# Reading a nanobody interface on a spider Ig-like protein

Our target is an Ig-like domain-containing protein from Araneoidea, the orb-weaving spiders and their relatives. The sequence may represent just one of its domains.

Target sequence: MRRNVPQLVLRLGSKLRHFRIQEGNDVYMECDIRANPWVTEIGWMFEGRELHTNVSAGLIISNQSLVLQRVQRTNRGHYTCSASNTEGMGESKPLYLSIQCKYIFVPISASVLHPLIF

The binder is a nanobody (VHH) of 123 residues, numbered sequentially along the chain rather than by an antibody scheme.

Starting sequence: QVQLQESGGGLVQAGGSLRLTCALSERISKRYAGGWFRQPPGKEREFVASLGRFSGNTHYTDSVKGRFTISRDNAENTLYLQMNSLKTEDTAVYYCAALKDYLRTSPEDVAYWGQGTQVTVSS

Predicted complex (target, then binder):
């Protein structure tokens, strides 16, 4: 059985891969890991910064999963997962999280009496 | 080229505290777990503490658990060892180390060593 540094693939959760993500949505990411021996640590990065669970900020990391609750446009960017075993370290290719702005209805003012109100 | 450099050693009375600092090159900080080893007088270099590359996982030798804390500042590429409740048995040259994995704690598995800093604990 061959010993390897971890090989990692970062994916959006299957329900999200064909879905437009908007501000206020929850986002799941899954880190698929192949490693022998199994990994001793798993880590997450956003734009070069380490991520850690912060429940008040809606950031929850559990083993091979990352949840972002009620995402905002500031969550746009590149995410990676990394892992190490006794053979060394591996890192996923970056996953870009695209988030569309939430539309708000802008009421038409008194100018709504203009001919275009049909 | 210096890749790891310790500082903060010195003389301290038993029961006192001392904080060791290790400046890491950016390359080392990004690629390796951090560790501290020590060499007591007349003894071989031994493992003290390690910190995972990106998970915050730690591992300590039994004799320092509860007294020593390993930590790091990622923005400054700096590894720390906070040593509290020091004992004369803690007297040693302390070495910063780069590890492939935080659980690979044998000196033979260390990828890079610092130059060492003397810690002397007087009674």
């Amino acid at each position: 059985m061959r010993r390897n540094v971890p090989q990692l693939v970062l994916r959006l959760g299957s329900k999200l891969r064909h879905f437009r993500i908007q501000e206020g949505n929850d986002v799941y990411m899954e880190c698929d890991i192949r490693a022998n021996p199994w990994v001793t640590e798993i880590g997450w990065m956003f734009e070069g910064r380490e991520l850690h669970t912060n429940v008040s900020a809606g950031l929850i990391i559990s083993n091979q999963s990352l949840v972002l609750q009620r995402v905002q446009r500031t969550n746009r960017g590149h995410y990676t997962c990394s892992a190490s075993n006794t053979e060394g370290m591996g890192e996923s290719k970056p996953l870009y999280l695209s988030i569309q702005c939430k539309y708000i209805f802008v009421p038409i003012s008194a100018s709504v009496l203009h001919p275009l109100i049909f | 080229q210096v890749q790891l450099q310790e500082s903060g050693g010195g003389l301290v009375q038993a029961g006192g505290s001392l904080r060791l600092t290790c400046a890491l090159s950016e390359r080392i900080s990004k690629r390796y777990a951090g560790g501290w080893f020590r060499q007591p007088p007349g003894k071989e270099r031994e493992f003290v503490a390690s910190l995972g590359r990106f998970s915050g996982n730690t591992h300590y030798t039994d004799s320092v658990k509860g007294r020593f804390t390993i930590s790091r500042d990622n923005a400054e590429n700096t590894l720390y060892l906070q040593m509290n409740s020091l004992k004369t048995e803690d007297t040693a040259v302390y070495y910063c180390a780069a590890l492939k994995d935080y659980l690979r704690t044998s000196p033979e598995d260390v990828a890079y060593w610092g130059q060492g800093t003397q810690v002397t604990v007087s009674s």

The target site consists of strand residues Thr40 to Gly43, Ser82 to Asn85, Gly88 and Met89, with Glu50, Thr86 and Glu87 in loops. At the start, the binder's CDR2 sits around target Glu41 and reaches Glu50, while its CDR3 meets target Thr40 and Ser84 to Thr86.

Every structure and outcome here comes from computer prediction, and none from an assay. Each mutant carries one swap and is compared with the baseline, the best design up to that point.

## L103F in CDR3

Does L103F increase predicted binding, decrease it or leave it unchanged? It decreases it sharply. Binder Leu103 rests against target Thr40, but with phenylalanine there, the nanobody cannot be placed reliably. Both side chains are hydrophobic, so shape is the likely issue: a broad, rigid ring may not fit where a branched chain does.

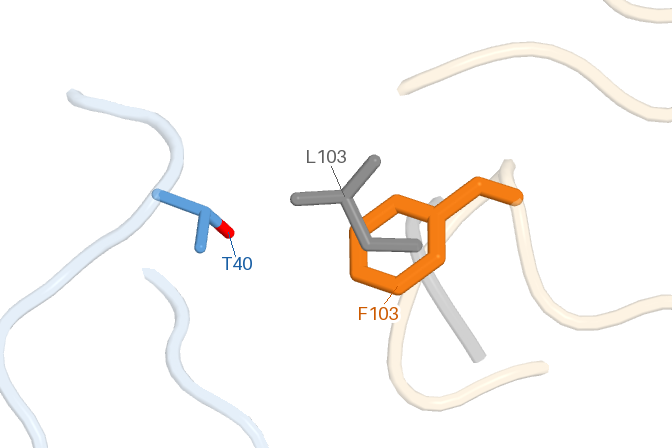
L103F beside target Thr40, with the old side chain gray, the new one orange and target residues blue. Each close-up shows one of several predicted models, with close polar atoms joined by dashes; the description keeps to bonds found in a majority of the models.

## D101E in CDR3

What is the expected outcome of D101E? Probably diminished binding. Binder Asp101 hydrogen-bonds to target Thr40 and Ser84 and lies against Thr40, Asn85 and Thr86. With glutamate, the binding arrangement becomes uncertain. The charge is the same, but an extra methylene may carry the carboxylate past its partners.

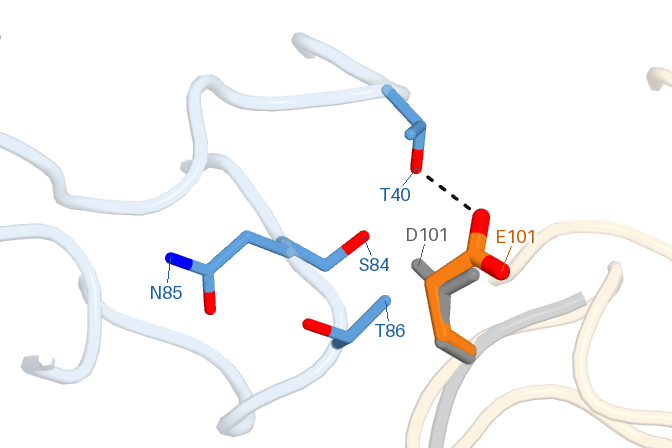
D101E with target Thr40, Ser84, Asn85 and Thr86.

## D101N in CDR3

Does D101N cost us anything? No, it gains predicted binding. Binder Asn101 keeps the hydrogen bonds to target Thr40 and Ser84 and adds one to the backbone of Asn85. It stays snug against Asn85 and Thr86, though less so against Thr40.

Asparagine is about the size of aspartate, but its amide can donate hydrogen bonds as well as accept them. Shedding a negative charge may also help near target Glu41 and Glu87. This mutant becomes the baseline.

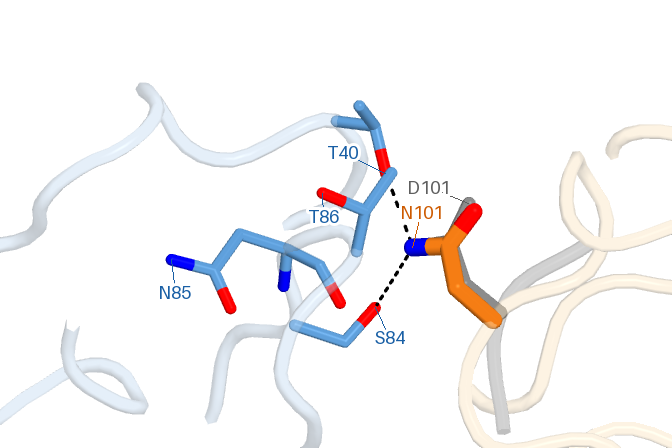
D101N with target Thr40, Ser84, Asn85 and Thr86.

## L103G in CDR3

Should L103G go into affinity maturation? No, it is predicted to undermine binding severely. Binder Leu103 covers part of target Thr40, whereas glycine keeps no consistent contact with the target. A salt bridge appears between binder Arg31 and target Glu91, but the mutant falls far behind all the same. Since phenylalanine also fares badly, this position seems to suit a medium-sized hydrophobic side chain.

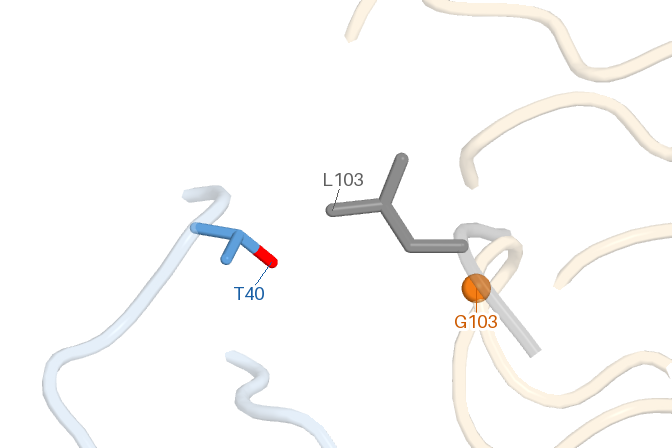
L103G beside target Thr40.

## N101L in CDR3

Would N101L make a stronger or a weaker candidate? Much weaker, by the prediction. Binder Asn101 hydrogen-bonds to target Thr40, Ser84 and the Asn85 backbone, and the leucine mutant finds no dependable position on the target. Leucine has a similar outline, but its side chain cannot hydrogen-bond. Filling the space is apparently not enough among these polar partners.

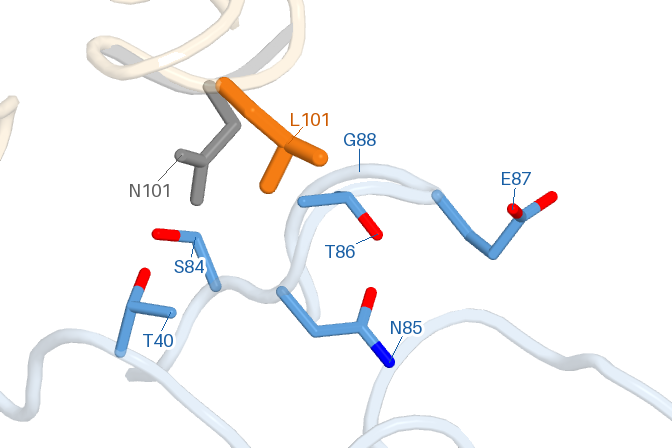
N101L laid onto the earlier design's pose, with target Thr40 and Ser84 to Gly88.

## K100T in CDR3

What does K100T do to predicted binding? It weakens it greatly. In the baseline, binder Lys100 leans on target Glu87, and with threonine the model cannot settle on a complex. Lysine's long, flexible chain and positive charge plausibly suit this acidic neighbor, although the modelled contact is not a salt bridge. Threonine has neither the reach nor the charge.

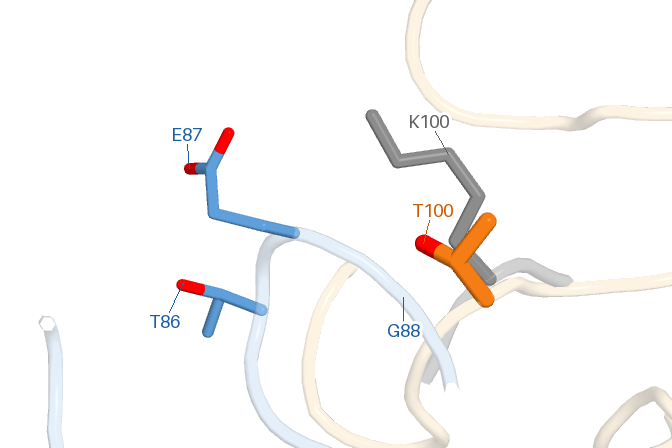
K100T near target Thr86, Glu87 and Gly88.

## F54R in CDR2

Is predicted binding higher, lower or the same with F54R? Far lower. Binder Phe54 spreads across target Glu41, Ile42, Gly43, Ser82, Ala83 and Met89, while its backbone hydrogen-bonds to Glu41. The arginine mutant has no trustworthy placement.

A nearby glutamate might seem to invite a positive charge. But the ring covers a largely uncharged strand surface, and burying arginine there is probably costly.

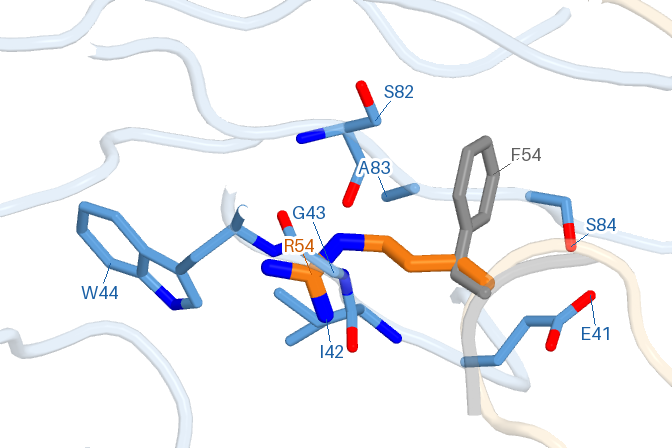
F54R laid onto the earlier design's pose, with target Glu41 to Trp44 and Ser82 to Ser84.

## S55Y in CDR2

What should we expect from S55Y? Probably much diminished binding. Binder Ser55 nestles against target Glu41, with both backbone and side-chain hydrogen bonds between them. With tyrosine, the docking is unresolved. The hydroxyl survives, but at the far end of a large ring, where it presumably cannot serve the same close partner.

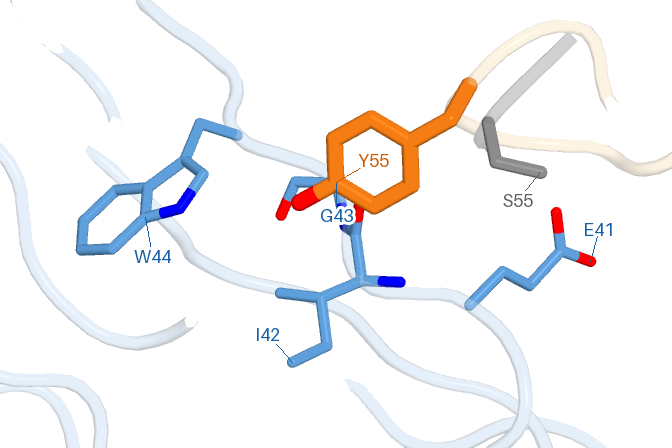
S55Y laid onto the earlier design's pose, with target Glu41 to Trp44.

## K100H in CDR3

Is there a price for K100H? Yes, a large loss of predicted binding. Binder Lys100 touches target Glu87, while the histidine mutant yields no credible complex. Histidine is shorter, stiffer and mostly uncharged at neutral pH. As with threonine, being polar does not seem enough to replace lysine.

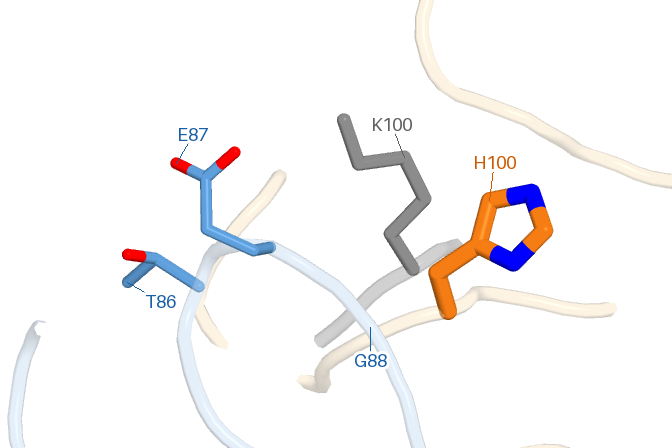
K100H near target Thr86, Glu87 and Gly88.

## N101S in CDR3

Does N101S belong in a maturation round? No, it is expected to reduce binding. Binder Ser101 still touches target Thr86, but asparagine's hydrogen bonds to Thr40, Ser84 and the Asn85 backbone are gone. Serine is probably too short to span them. Together with glutamate and leucine, it suggests that this position needs a particular length as well as polarity.

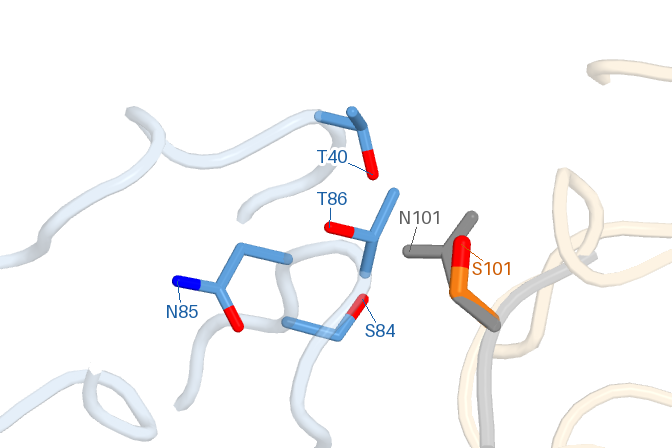
N101S with target Thr40, Ser84, Asn85 and Thr86.

## R104L in CDR3

Is the R104L mutant a stronger or a weaker candidate? Stronger, the prediction suggests. In the baseline, binder Arg104 lies against target Thr86, hydrogen-bonds to its backbone and forms a salt bridge with Glu87. It also sits close to a like charge, target Arg3. Leucine keeps only the nonpolar contact with Thr86. Elsewhere, binder Tyr102 now meets target Glu41, and binder Lys100 slips off Glu87.

How can giving up a salt bridge help? Exposed salt bridges are often worth little, because water competes for both partners. Relief from repulsion by Arg3 and the new Tyr102 contact may outweigh the loss. The swap joins D101N in the baseline.

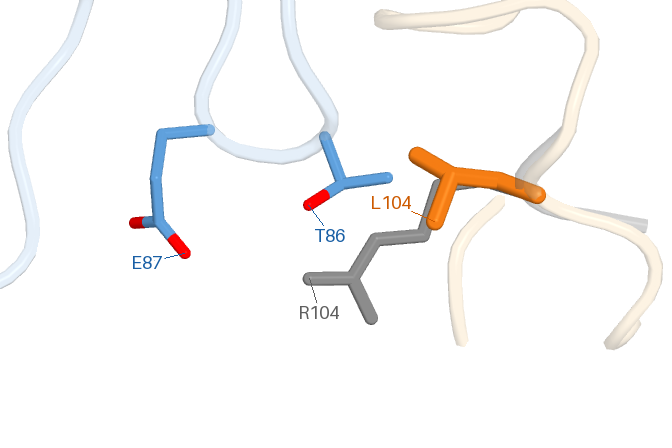
R104L beside target Thr86 and Glu87.

## F54T in CDR2

What happens to predicted binding with F54T? It weakens drastically. Binder Phe54 covers the target surface from Glu41 and Gly43 across to Ser82, Ala83 and Met89. With threonine, no convincing bound arrangement emerges. A short, partly polar side chain probably leaves too much of that patch uncovered.

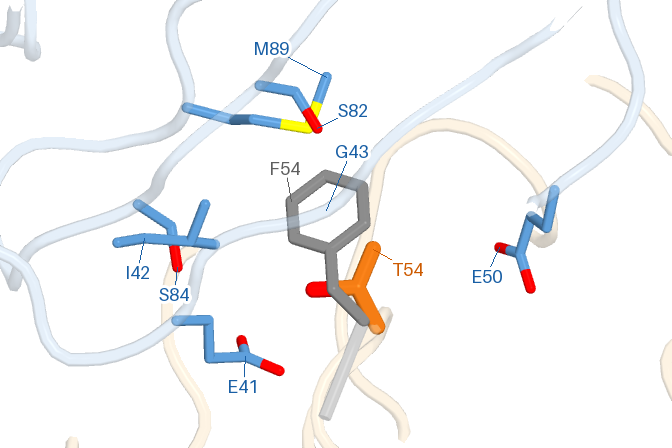
F54T with target Glu41, Ile42, Gly43, Glu50, Ser82, Ser84 and Met89.

## K100G in CDR3

Does K100G raise, lower or preserve predicted binding? It lowers it steeply. In the current baseline, binder Lys100 touches target Gly88, and the glycine mutant cannot be positioned with any certainty.

Lysine's contact is modest and shifts between designs, so it does not fully explain why threonine, histidine and glycine all fare so badly. Lys100 may also help hold CDR3 in shape.

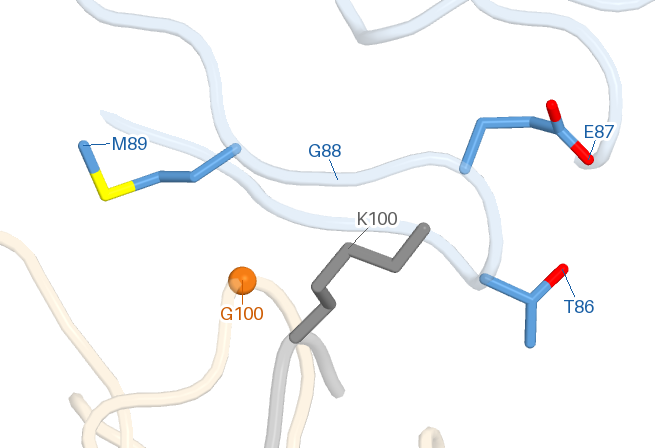
K100G near target Thr86, Glu87, Gly88 and Met89.

## F54L in CDR2

What is the expected result of F54L? Probably improved binding. Like phenylalanine, binder Leu54 makes the backbone hydrogen bond to target Glu41 and sits against Glu41, Ser82, Ala83 and Met89. It gives up Ile42 and Gly43 and picks up Ser84. Binder Lys100 also loses touch with target Gly88.

So the aromatic ring is dispensable. Set beside arginine and threonine, leucine suggests that this patch wants nonpolar bulk, and its branched shape may seat more comfortably than a flat ring. We carry F54L forward with D101N and R104L.

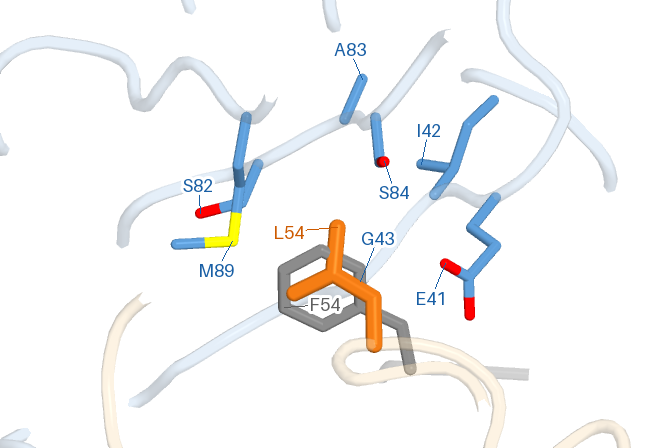
F54L with target Glu41 to Gly43, Ser82 to Ser84 and Met89.

## G52R in CDR2

Do we lose anything with G52R? Yes, a great deal of predicted binding. Binder Gly52 only grazes target Glu41, and with arginine the nanobody's placement becomes unreliable. Arginine could pair with that glutamate in principle, but there may be no room for it. Glycine may also permit a backbone shape that CDR2 needs.

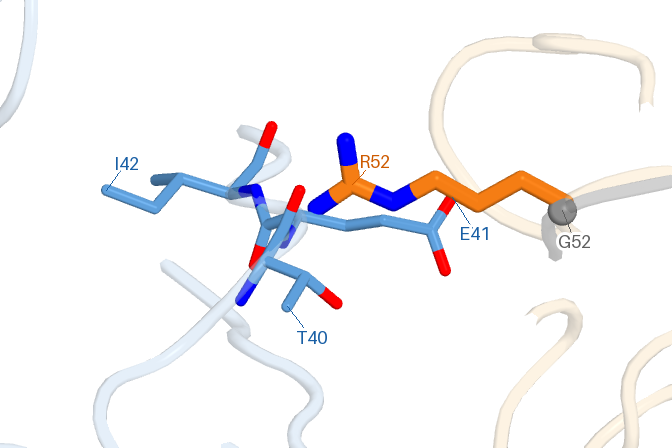
G52R laid onto the earlier design's pose, with target Thr40, Glu41 and Ile42.

## S55F in CDR2

Should we take S55F into affinity maturation? No, it is expected to damage binding badly. The swap removes the hydroxyl with which binder Ser55 hydrogen-bonds to target Glu41, and the model gives no well-defined complex. Tyrosine keeps a hydroxyl and also fares very poorly, so bulk is probably a shared problem at this close approach.

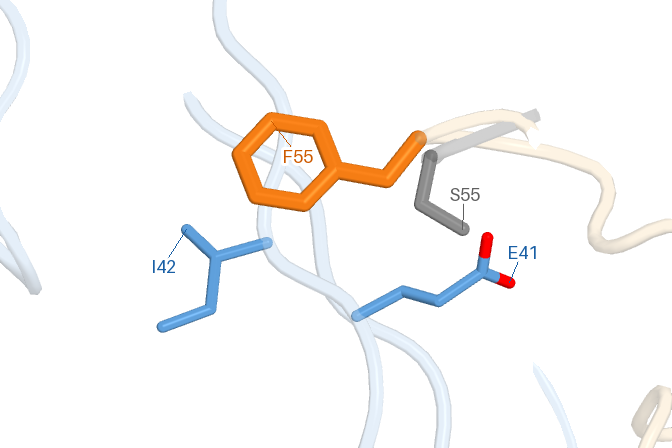
S55F beside target Glu41 and Ile42.

## L104P in CDR3

Would L104P give us a stronger or a weaker binder? A far weaker one, as modelled. Binder Pro104 touches target Thr86 just as leucine does, but binder Asn101 loses its own contact with Thr86. Proline restricts the backbone and lacks an amide hydrogen, so it may bend CDR3 enough to disturb residues nearby.

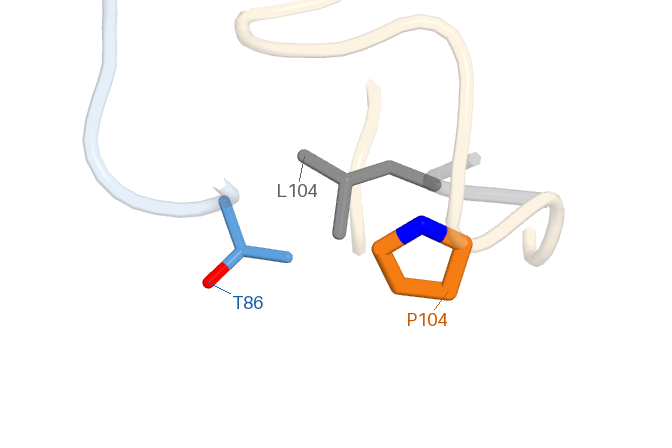
L104P beside target Thr86.

## L104G in CDR3

What does L104G do to computed binding? It weakens it markedly. Binder Leu104 rests on target Thr86, whereas glycine makes no lasting contact and may loosen the loop. Glycine also removes the original arginine's charge, so leucine's advantage is unlikely to come from charge removal alone. A side chain that covers Thr86 without straining the backbone seems to matter too.

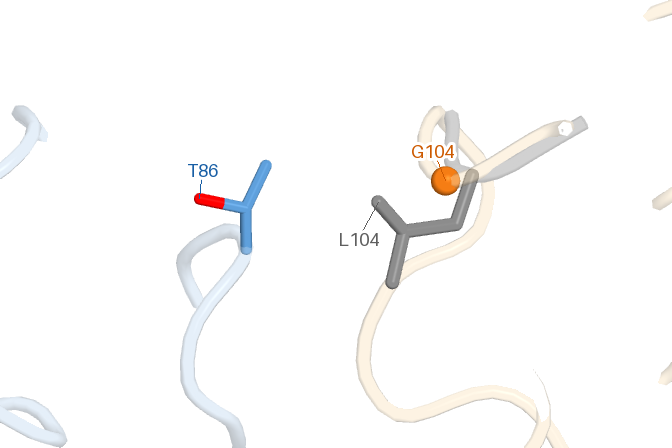
L104G beside target Thr86.

## The best design

The best design combines F54L, D101N and R104L. It is predicted to bind far better than the starting nanobody, and its interface is modelled with confidence.

Final sequence: QVQLQESGGGLVQAGGSLRLTCALSERISKRYAGGWFRQPPGKEREFVASLGRLSGNTHYTDSVKGRFTISRDNAENTLYLQMNSLKTEDTAVYYCAALKNYLLTSPEDVAYWGQGTQVTVSS

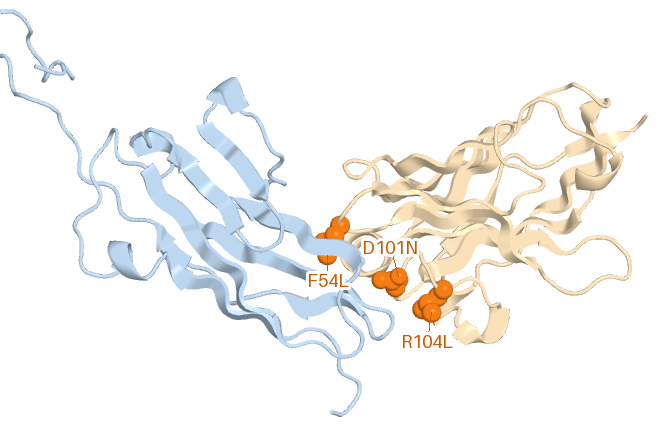
The whole final complex, with the target pale blue, the binder pale orange and the side chains that differ from the start as orange spheres.

## What this target wants from a binder

In CDR2, the predictions favor a medium-sized hydrophobic side chain at binder position 54, with leucine covering target Glu41, Ser82, Ala83, Ser84 and Met89. Around it, they favor keeping Gly52 and the small hydrogen-bonding Ser55 next to target Glu41. Binder Arg53 forms a salt bridge with target Glu50, though no mutant tests its worth.

In CDR3, they favor a short, neutral amide at 101, bonding to target Thr40, Ser84 and the Asn85 backbone. Leucine is preferred at 103 against target Thr40 and at 104 against Thr86. Binder Lys100, back against target Glu87 in the final design, outperforms every replacement tried. Binder Tyr102 adds contact with target Glu41, but is itself untested.

The predictions disfavor the aromatic rings tried at 55 and 103, arginine at 52 or 54, and threonine at 54. They also disfavor a longer, shorter or nonpolar side chain at 101, glycine at 100, 103 or 104, and proline at 104. Despite the site's glutamates, what they reward is closely fitted nonpolar contact and well-placed hydrogen bonds rather than added positive charge.